User: The target is a putative oligosaccharide deacetylase from bacteria, and the site is a mostly helical patch of hydrophobic residues bordered by charged ones. The binder is a 63-residue minibinder.

Target sequence: MKGQEFIAGTMFRLIRKMYRIWKSIPMHVMGTITHVSTSDMVAALTFDDGPDPVFTPLLLVILEKYNVHATFFMIGKAAEQHPDLVQKIAQGGHAIGNHSWDHPSFPSITGRERRKQIRASAKAVAPYGQKLFRPPYGHQTVASRIDAILLRYKVIAWDMNACDWEKHDAQWMANRLINRLKPGSIILLHDTLWDIMEKDAKDRVPVLEALDIFLEKVSRQFRFVTIPELLRRGRVQKQNWYVKDHNDW

Starting binder: MSPDLRRRLRRAIERNQRYLRFPGVAESLIFILESGKASERVLAMLRRLLRDAKARYERERRR

Predicted structure:
Amino acid sequence: MKGQEFIAGTMFRLIRKMYRIWKSIPMHVMGTITHVSTSDMVAALTFDDGPDPVFTPLLLVILEKYNVHATFFMIGKAAEQHPDLVQKIAQGGHAIGNHSWDHPSFPSITGRERRKQIRASAKAVAPYGQKLFRPPYGHQTVASRIDAILLRYKVIAWDMNACDWEKHDAQWMANRLINRLKPGSIILLHDTLWDIMEKDAKDRVPVLEALDIFLEKVSRQFRFVTIPELLRRGRVQKQNWYVKDHNDW
Amino acid sequence: MSPDLRRRLRRAIERNQRYLRFPGVAESLIFILESGKASERVLAMLRRLLRDAKARYERERRR
């Protein structure tokens, strides 16, 4: 009998059990989607920070050229300013997701403010928005993931990108995409940049040219589908998607 | 962009709109033009995409 350590041992065991329970729930409930596991030759193009009145329509012409569909994680403030573009994107068979109202780092704001951000963006794209959320900057904590999940959002990240927020020429970005493309990939691109760290990246023509090169190379072998369709085509893969808090990336 | 160039591009888009298959794409291109915000690089890319669409349409009709 362990009566003499009952209070201390029981409290430590309870704390450890609560911690283990808390840690074991997260992946299939709270995990962030990065890709799907599938043998189907499918992938999802995703575009953050739009809509933009110049670059988003130009992007739509490229997507039509290759008969592909994509997913747009829109900033609510931008969507509110361009409701006719939101409607055109939805009517073109593309999916619309949520990228917050005005693109704050979610770890740096309160839960009340996070929920307000998500709801305001959802209103701006209604009735076309899907329950798909991508955190601004990819920044999230357990608390911010809970806020998104409680509002019934799937949290979507990516498994490849073109580094299109940096200055690169079109061929370099296209080669990066070609070399990384796999069945089930989720591709991060930006039709515009809300927060411009590199001034030369404000011009989106290079990434749109890169997309044209990429799709010309791969669109006969791969079908590009919306995120909702991609998630139905294979086993969803999730990660604990660590917060890039300043030092961890 | 001069008003004359804008008018010429608008007419070029309208003449080529049958090569664009999705509803509203020609209207989107006109929106870009009429925004007054399109750079010369955007306009050059727009002209290239219109040529590609025309070539594709004409290739598909040669049956």

How do the two fit together?

Expert: All structures and outcomes here are computed, and none is measured in an experiment. The binder's second and third helices lay V25, L29, I32, V42, M45 and L49 over a hydrophobic surface that includes the target's V54, F55, P57, V61, I62 and L208. Around the rim, the binder's R41, R48 and D52 form salt bridges with the target's D203, D212 and K65, respectively. Each variant is compared with the best design so far, initially the starting binder.

User: What does R41→D do?

Expert: It underperforms in silico. In the binder's third helix, R41 pairs with the target's D203 and leans on P206. Aspartate reaches the target's V205, but puts a negative charge beside D203. Trading attraction for repulsion probably contributes to the loss, and arginine stays.

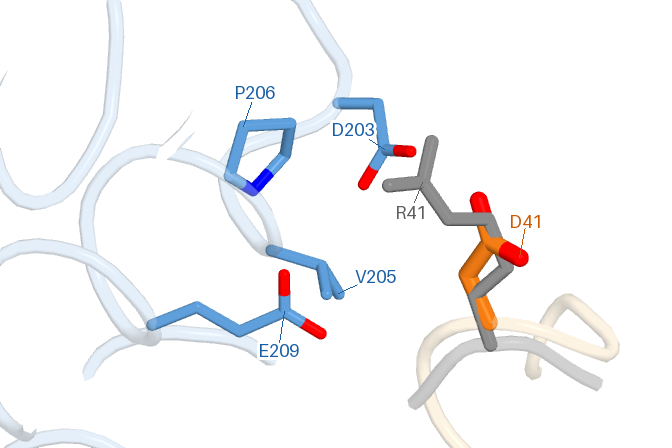
R41→D near the target's D203, V205 and P206, with the old side chain in gray, the new one in orange and target residues in blue. Throughout, dashed lines are the polar contacts of just the one model drawn; the text follows the consensus of the predictions, so the two can differ.

User: And I32→V, in the second helix?

Expert: The prediction is essentially unchanged. Isoleucine touches the target's V54 and P57, whereas valine, a carbon shorter, keeps only V54. The binder's M45 also loses the target's I62. The trim seems tolerable but offers no advantage, so I32 remains.

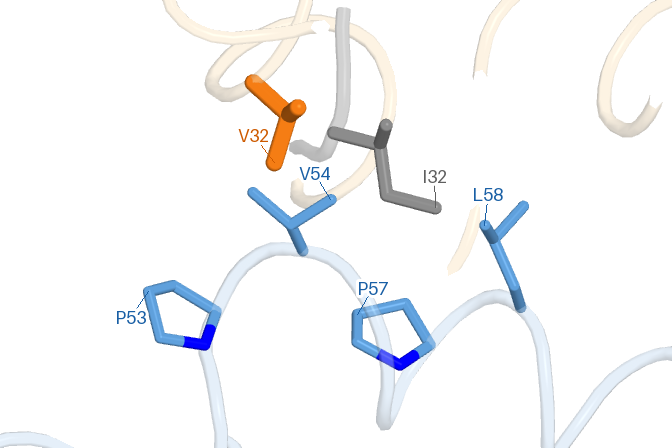
I32→V beside the target's P53, V54, P57 and L58.

User: What about D52→Y?

Expert: This swap is expected to hurt. D52, in the third helix, forms a salt bridge with the target's K65, though it also sits near the like-charged D212. Tyrosine still lies against K65 and hydrogen-bonds to its backbone, but has no charge to offer. The salt bridge appears to be worth more than the new bond and the relief from D212, so the aspartate is kept.

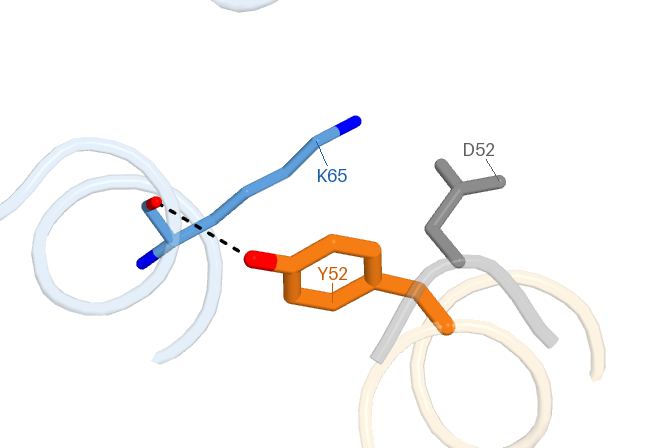
D52→Y next to the target's K65.

User: How does L29→I fare?

Expert: It performs about the same in silico. L29 rests on the target's V61 from the second helix, while isoleucine, which branches closer to the backbone, finds no lasting contact. The binder's V25 and L49 also cover V61, which may explain the indifference. Leucine stays.

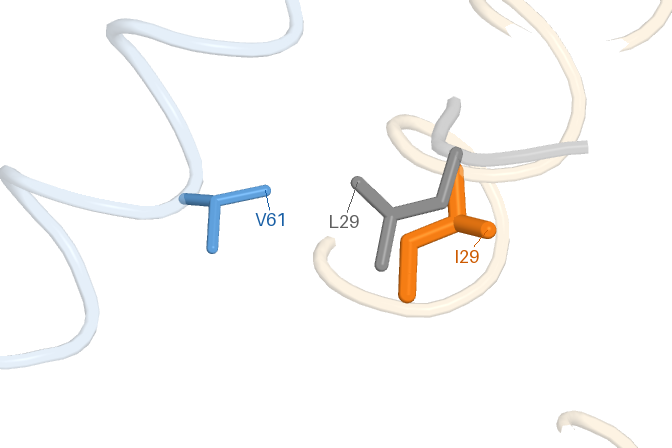
L29→I with the target's V61.

User: Back at position 41, what happens with R41→Y?

Expert: It is predicted to impair binding severely. The variant cannot be placed reliably on the target, so there are no new contacts to interpret. Tyrosine cannot reproduce the salt bridge to the target's D203, and as with aspartate, that loss may be part of the problem. The swap is dropped.

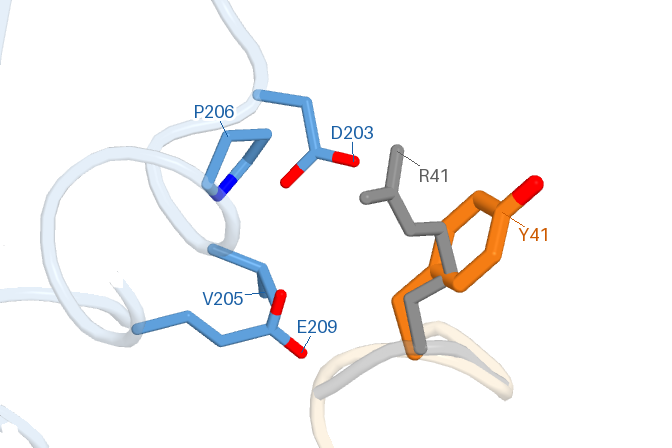
R41→Y among the target's D203, V205, P206 and E209.

User: Suppose E27→R, R48→I and D52→Y come together?

Expert: That variant underperforms badly in silico, and its position on the target is uncertain. Originally, the binder's E27 grazes the target's K88, while R48 and D52 pair with D212 and K65. The swaps remove those salt bridges and could bring a positive charge near K88. D52→Y is unfavorable alone, but the other swaps' shares are unknown. None is kept.

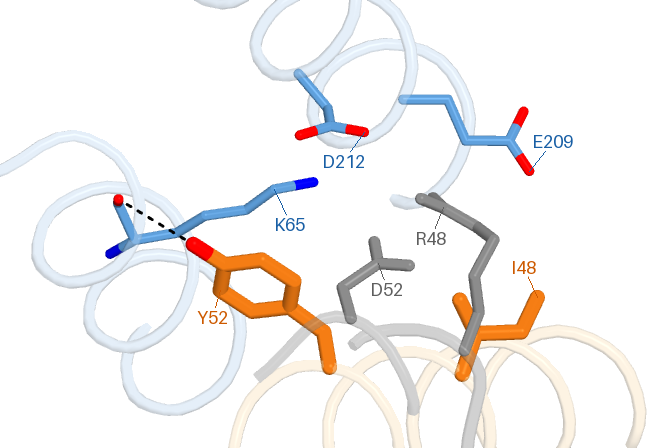
D52→Y and R48→I near the target's K65, E209 and D212.

User: What does F31→Y change?

Expert: It is expected to make little difference. F31, in the second helix, only brushes the target's P53. Tyrosine settles against P53 and L85 and hydrogen-bonds to H82, yet these additions bring no clear computed gain, for reasons the contacts don't reveal. The starting binder is still the best design so far.

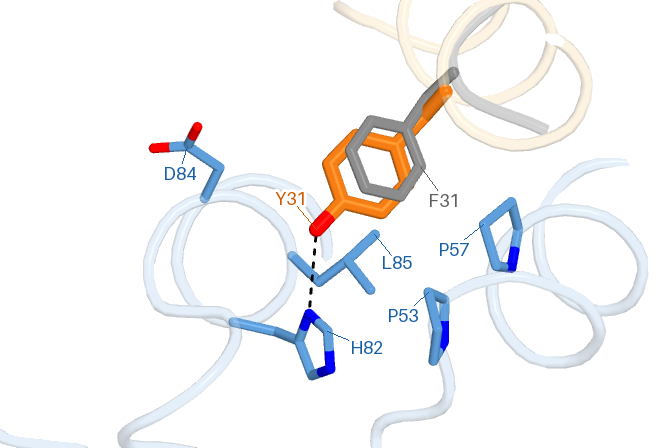
F31→Y with the target's P53, P57, H82, D84 and L85.

User: How about I32→V, R41→G and L46→A?

Expert: Together they are predicted to impair binding. All shorten a binder side chain. V32 only skims the target's P53 and V54, G41 gives up the D203 salt bridge for a faint touch on V205, and A46 stays marginal at L58, as leucine is. M45 again loses the target's I62. Since I32→V is neutral alone and other replacements of R41 do poorly, glycine is a plausible culprit, though it isn't isolated. The set is discarded.

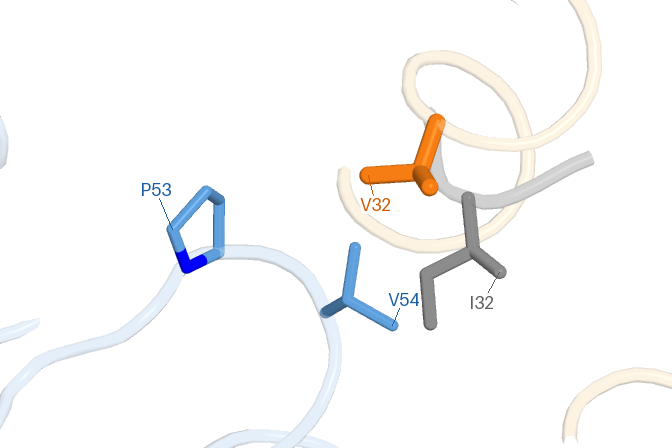
I32→V by the target's P53 and V54, with the old binder laid onto the new pose.

User: And F22→N, F31→E and S39→N?

Expert: This combination outperforms the starting binder in silico. In the loop before the second helix, F22 lies against the target's E64, whereas N22 makes a hydrogen bond to E64 involving the backbone. E31 trades a faint contact with the target's P53 for one with K88, and loop position 39 has no stable contact either way. The binder's V42 and M45 lose F55 and I62, respectively. A polar residue may suit the charged rim at E64, but no single swap can be credited. All three carry forward in the best design so far.

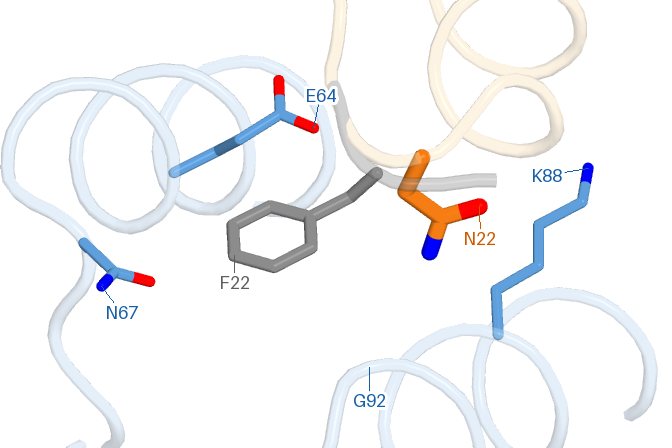
F22→N near the target's E64, N67, K88 and G92.

User: On that background, what does V42→I do?

Expert: It is predicted to improve binding. V42, in the third helix, now touches only the target's V54, and isoleucine reaches both V54 and F55. The extra carbon probably fills a little hydrophobic space while keeping the same branched shape. I42 joins the best design so far.

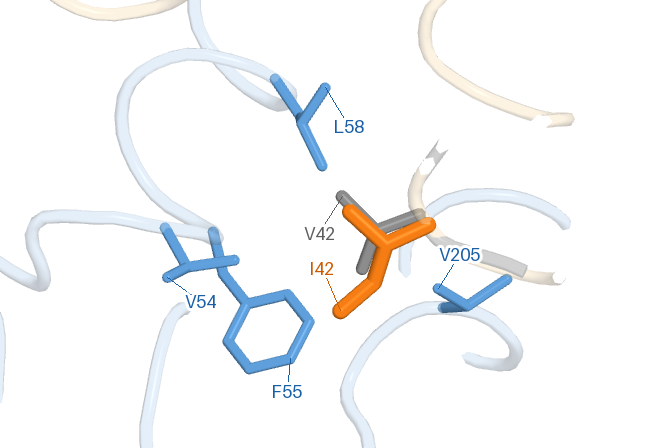
V42→I among the target's V54, F55, L58 and V205.

User: What about M45→F?

Expert: It is expected to hurt considerably. From the third helix, M45 lies against the target's L58, L208 and E209. Phenylalanine keeps these and adds I62 and V205, but the binder's L20 loses V61 and R41 loses V205. A rigid ring may prop the surfaces apart where flexible methionine adapts, so touching more residues need not mean fitting better. Methionine stays.

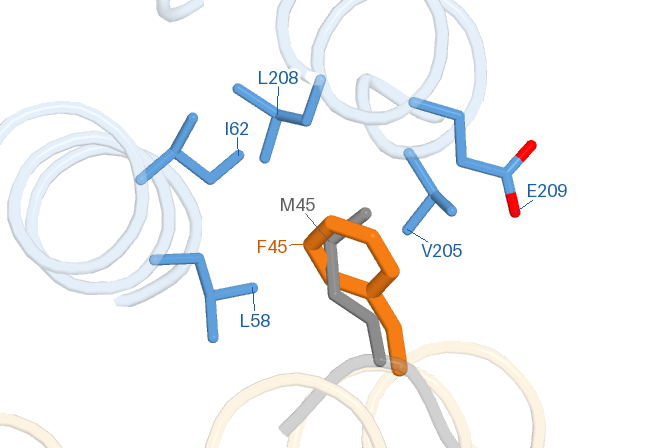
M45→F amid the target's L58, I62, V205, L208 and E209.

User: And M45→Y?

Expert: Tyrosine also underperforms by a wide margin in silico. It keeps methionine's partners and adds the target's V205, while the binder's R41 loses V205 and K37 loses V54. This again suggests that a ring here disturbs the surrounding fit, and the swap is not adopted.

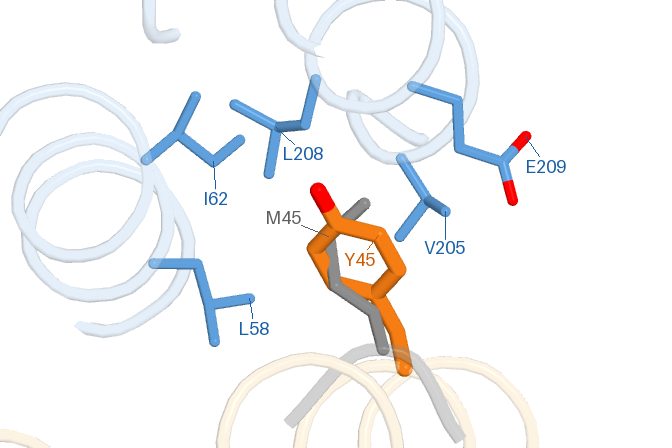
M45→Y with the target's L58, I62, V205, L208 and E209.

User: What happens with E31→F, which restores the original residue?

Expert: It is predicted to improve binding greatly. E31 has no consistent partner in the best design so far, whereas phenylalanine nestles among the target's P53, D84, L85 and K88. The binder's I32 gains a backbone-to-backbone hydrogen bond with P53, V25 meets V61 and E27 meets K88, although S28 loses a hydrogen bond to K88 and L29 loosens from P57 and V61.

The ring probably anchors the second helix by covering proline, leucine and the lysine's hydrocarbon stem. It is better seated than in the starting binder, and the earlier combination may have succeeded despite F31→E. F31 is carried forward with N22, N39 and I42.

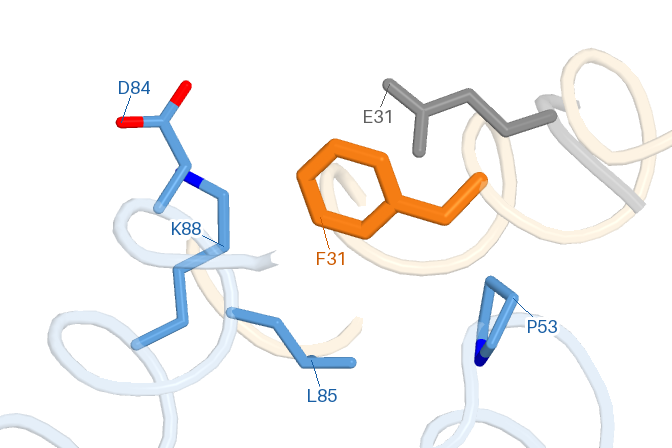
E31→F beside the target's P53, D84, L85 and K88.

User: How do L20→K, R21→Y and M45→W fare together?

Expert: They are expected to hurt badly, and no dependable arrangement of the complex emerges. Beforehand, the binder's loop residue L20 touches the target's V61 and E64, R21 has a backbone hydrogen bond to E64, and M45 meets V205, L208 and E209. Tryptophan fits the pattern of unfavorable rings at 45, but the loop swaps could contribute too. All are left behind.

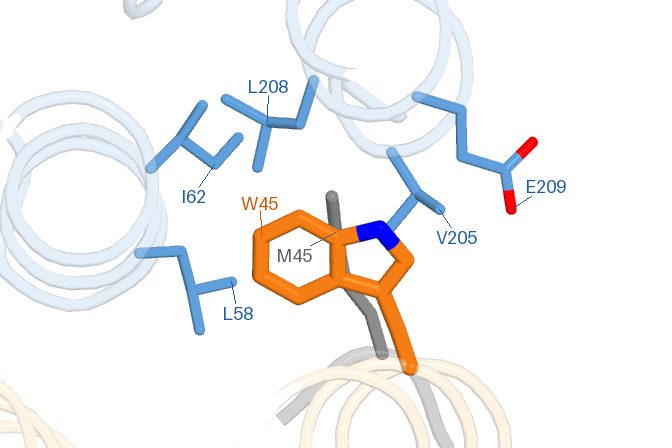
M45→W near the target's L58, I62, V205, L208 and E209.

User: What does S28→T do?

Expert: Predicted binding stays about level. S28, in the second helix, touches the target's P57. Threonine, with its added methyl group, also reaches L85 and K88, but the binder's F31 loses K88. The gain and loss may cancel, and serine is retained.

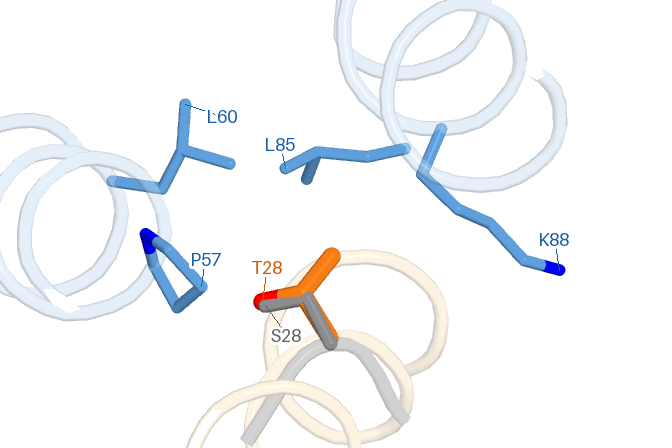
S28→T with the target's P57, L60, L85 and K88.

User: What about L29→R, K37→R and R56→I?

Expert: The variant falls well behind in silico, with no trustworthy placement on the target. Before the swaps, L29 lightly touches the target's P57 and V61, loop residue K37 grazes V54, and R56 in the third helix forms a salt bridge with E64. Putting a charge by the hydrophobic surface and removing that bridge could each be costly, but the effects can't be separated. The best design so far stands.

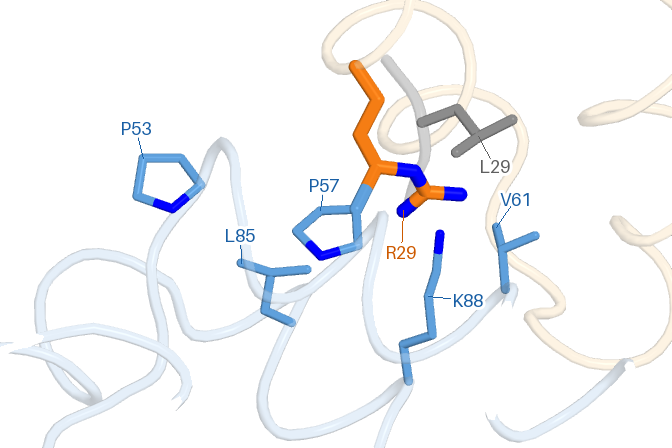
L29→R near the target's P53, P57, V61, L85 and K88.

User: And F31→V, I42→Y and R56→M?

Expert: These are predicted to impair binding markedly. V31 loses the ring's contacts around the target's P53 and L85, and M56 exchanges the E64 salt bridge for contact with K65. Y42 keeps V54 and F55, adds L58 and V205, and hydrogen-bonds to the backbone of V54. The binder's G24 and S28 gain hydrogen bonds to K88 and L29 regains P57, but L20 and V25 leave V61, and L20 also leaves E64. Losing F31 likely matters, given the E31→F result, though no swap is isolated here. None carries forward.

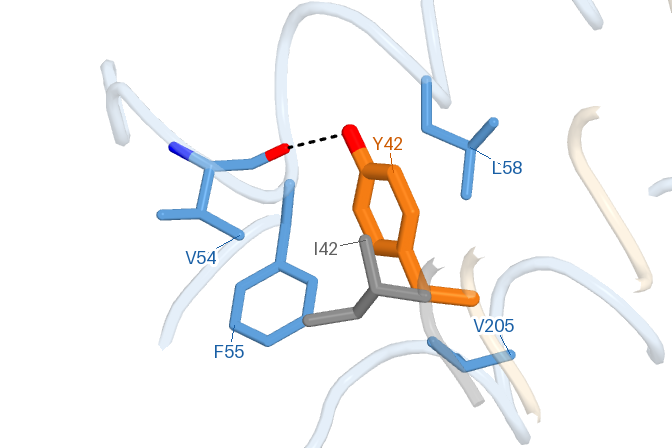
I42→Y among the target's V54, F55, L58 and V205.

User: What does I32→F do?

Expert: It underperforms heavily in silico. Both residues touch the target's V54, P57 and L58 and keep the backbone hydrogen bond to P53, so the local contacts don't explain the drop. Elsewhere, the binder's L29 gains V61, while L20 loses V61 and F31 loses K88. Since valine is tolerated in the starting binder, the ring may simply be too bulky. Isoleucine stays.

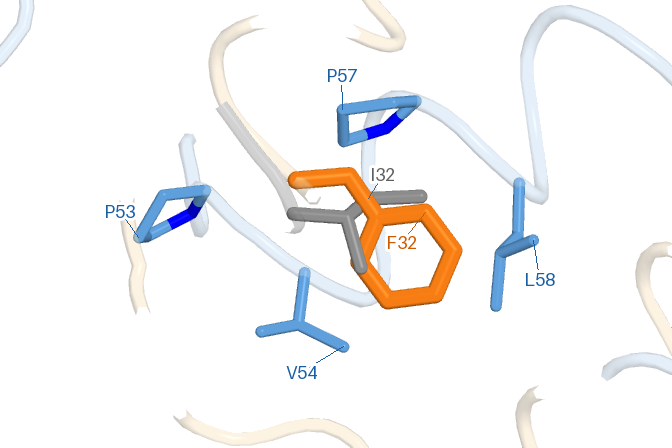
I32→F beside the target's P53, V54, P57 and L58.

User: Which design is best overall?

Expert: It is the one carrying F22→N, S39→N and V42→I, with F31 restored. It far outperforms the starting binder in silico, and its interface is predicted with confidence.

Final binder: MSPDLRRRLRRAIERNQRYLRNPGVAESLIFILESGKANERILAMLRRLLRDAKARYERERRR

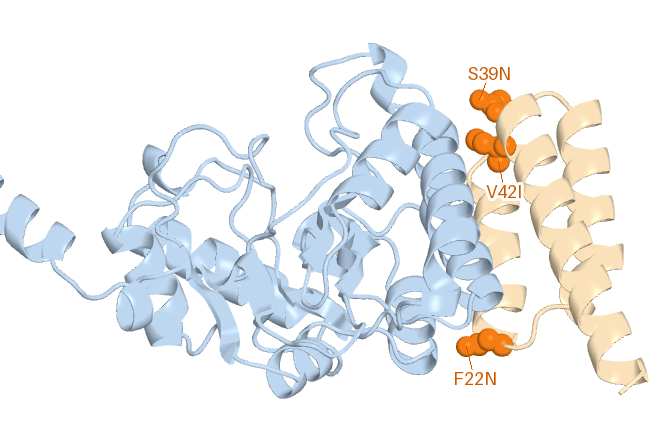
The whole final complex, with the target in pale blue, the binder in pale orange and the side chains that differ from the start as orange spheres.

User: So what does this target want from a binder?

Expert: The predictions favor an aliphatic center with an aromatic ring at its edge. That means isoleucine at binder position 32 over the target's V54, P57 and L58, isoleucine at 42 against V54 and F55, and flexible methionine at 45 by V205, L208 and E209. The binder's L20, V25 and L49 cover V61. The ring belongs at 31, among the target's P53, D84, L85 and K88.

At the rim, they favor complementary charges, most clearly binder R41 facing D203 and D52 facing K65. R48 pairs with the target's D212 and R56 with E64, though those positions change only in combinations. N22 and N39 likewise arrive together, so their separate value is unknown. Conservative swaps at 28 and 29 make little difference.

The predictions argue against rings at 32 or 45, against giving up the ring at 31, and against replacing the charges at 41 and 52, even when the new side chain offers extra contacts.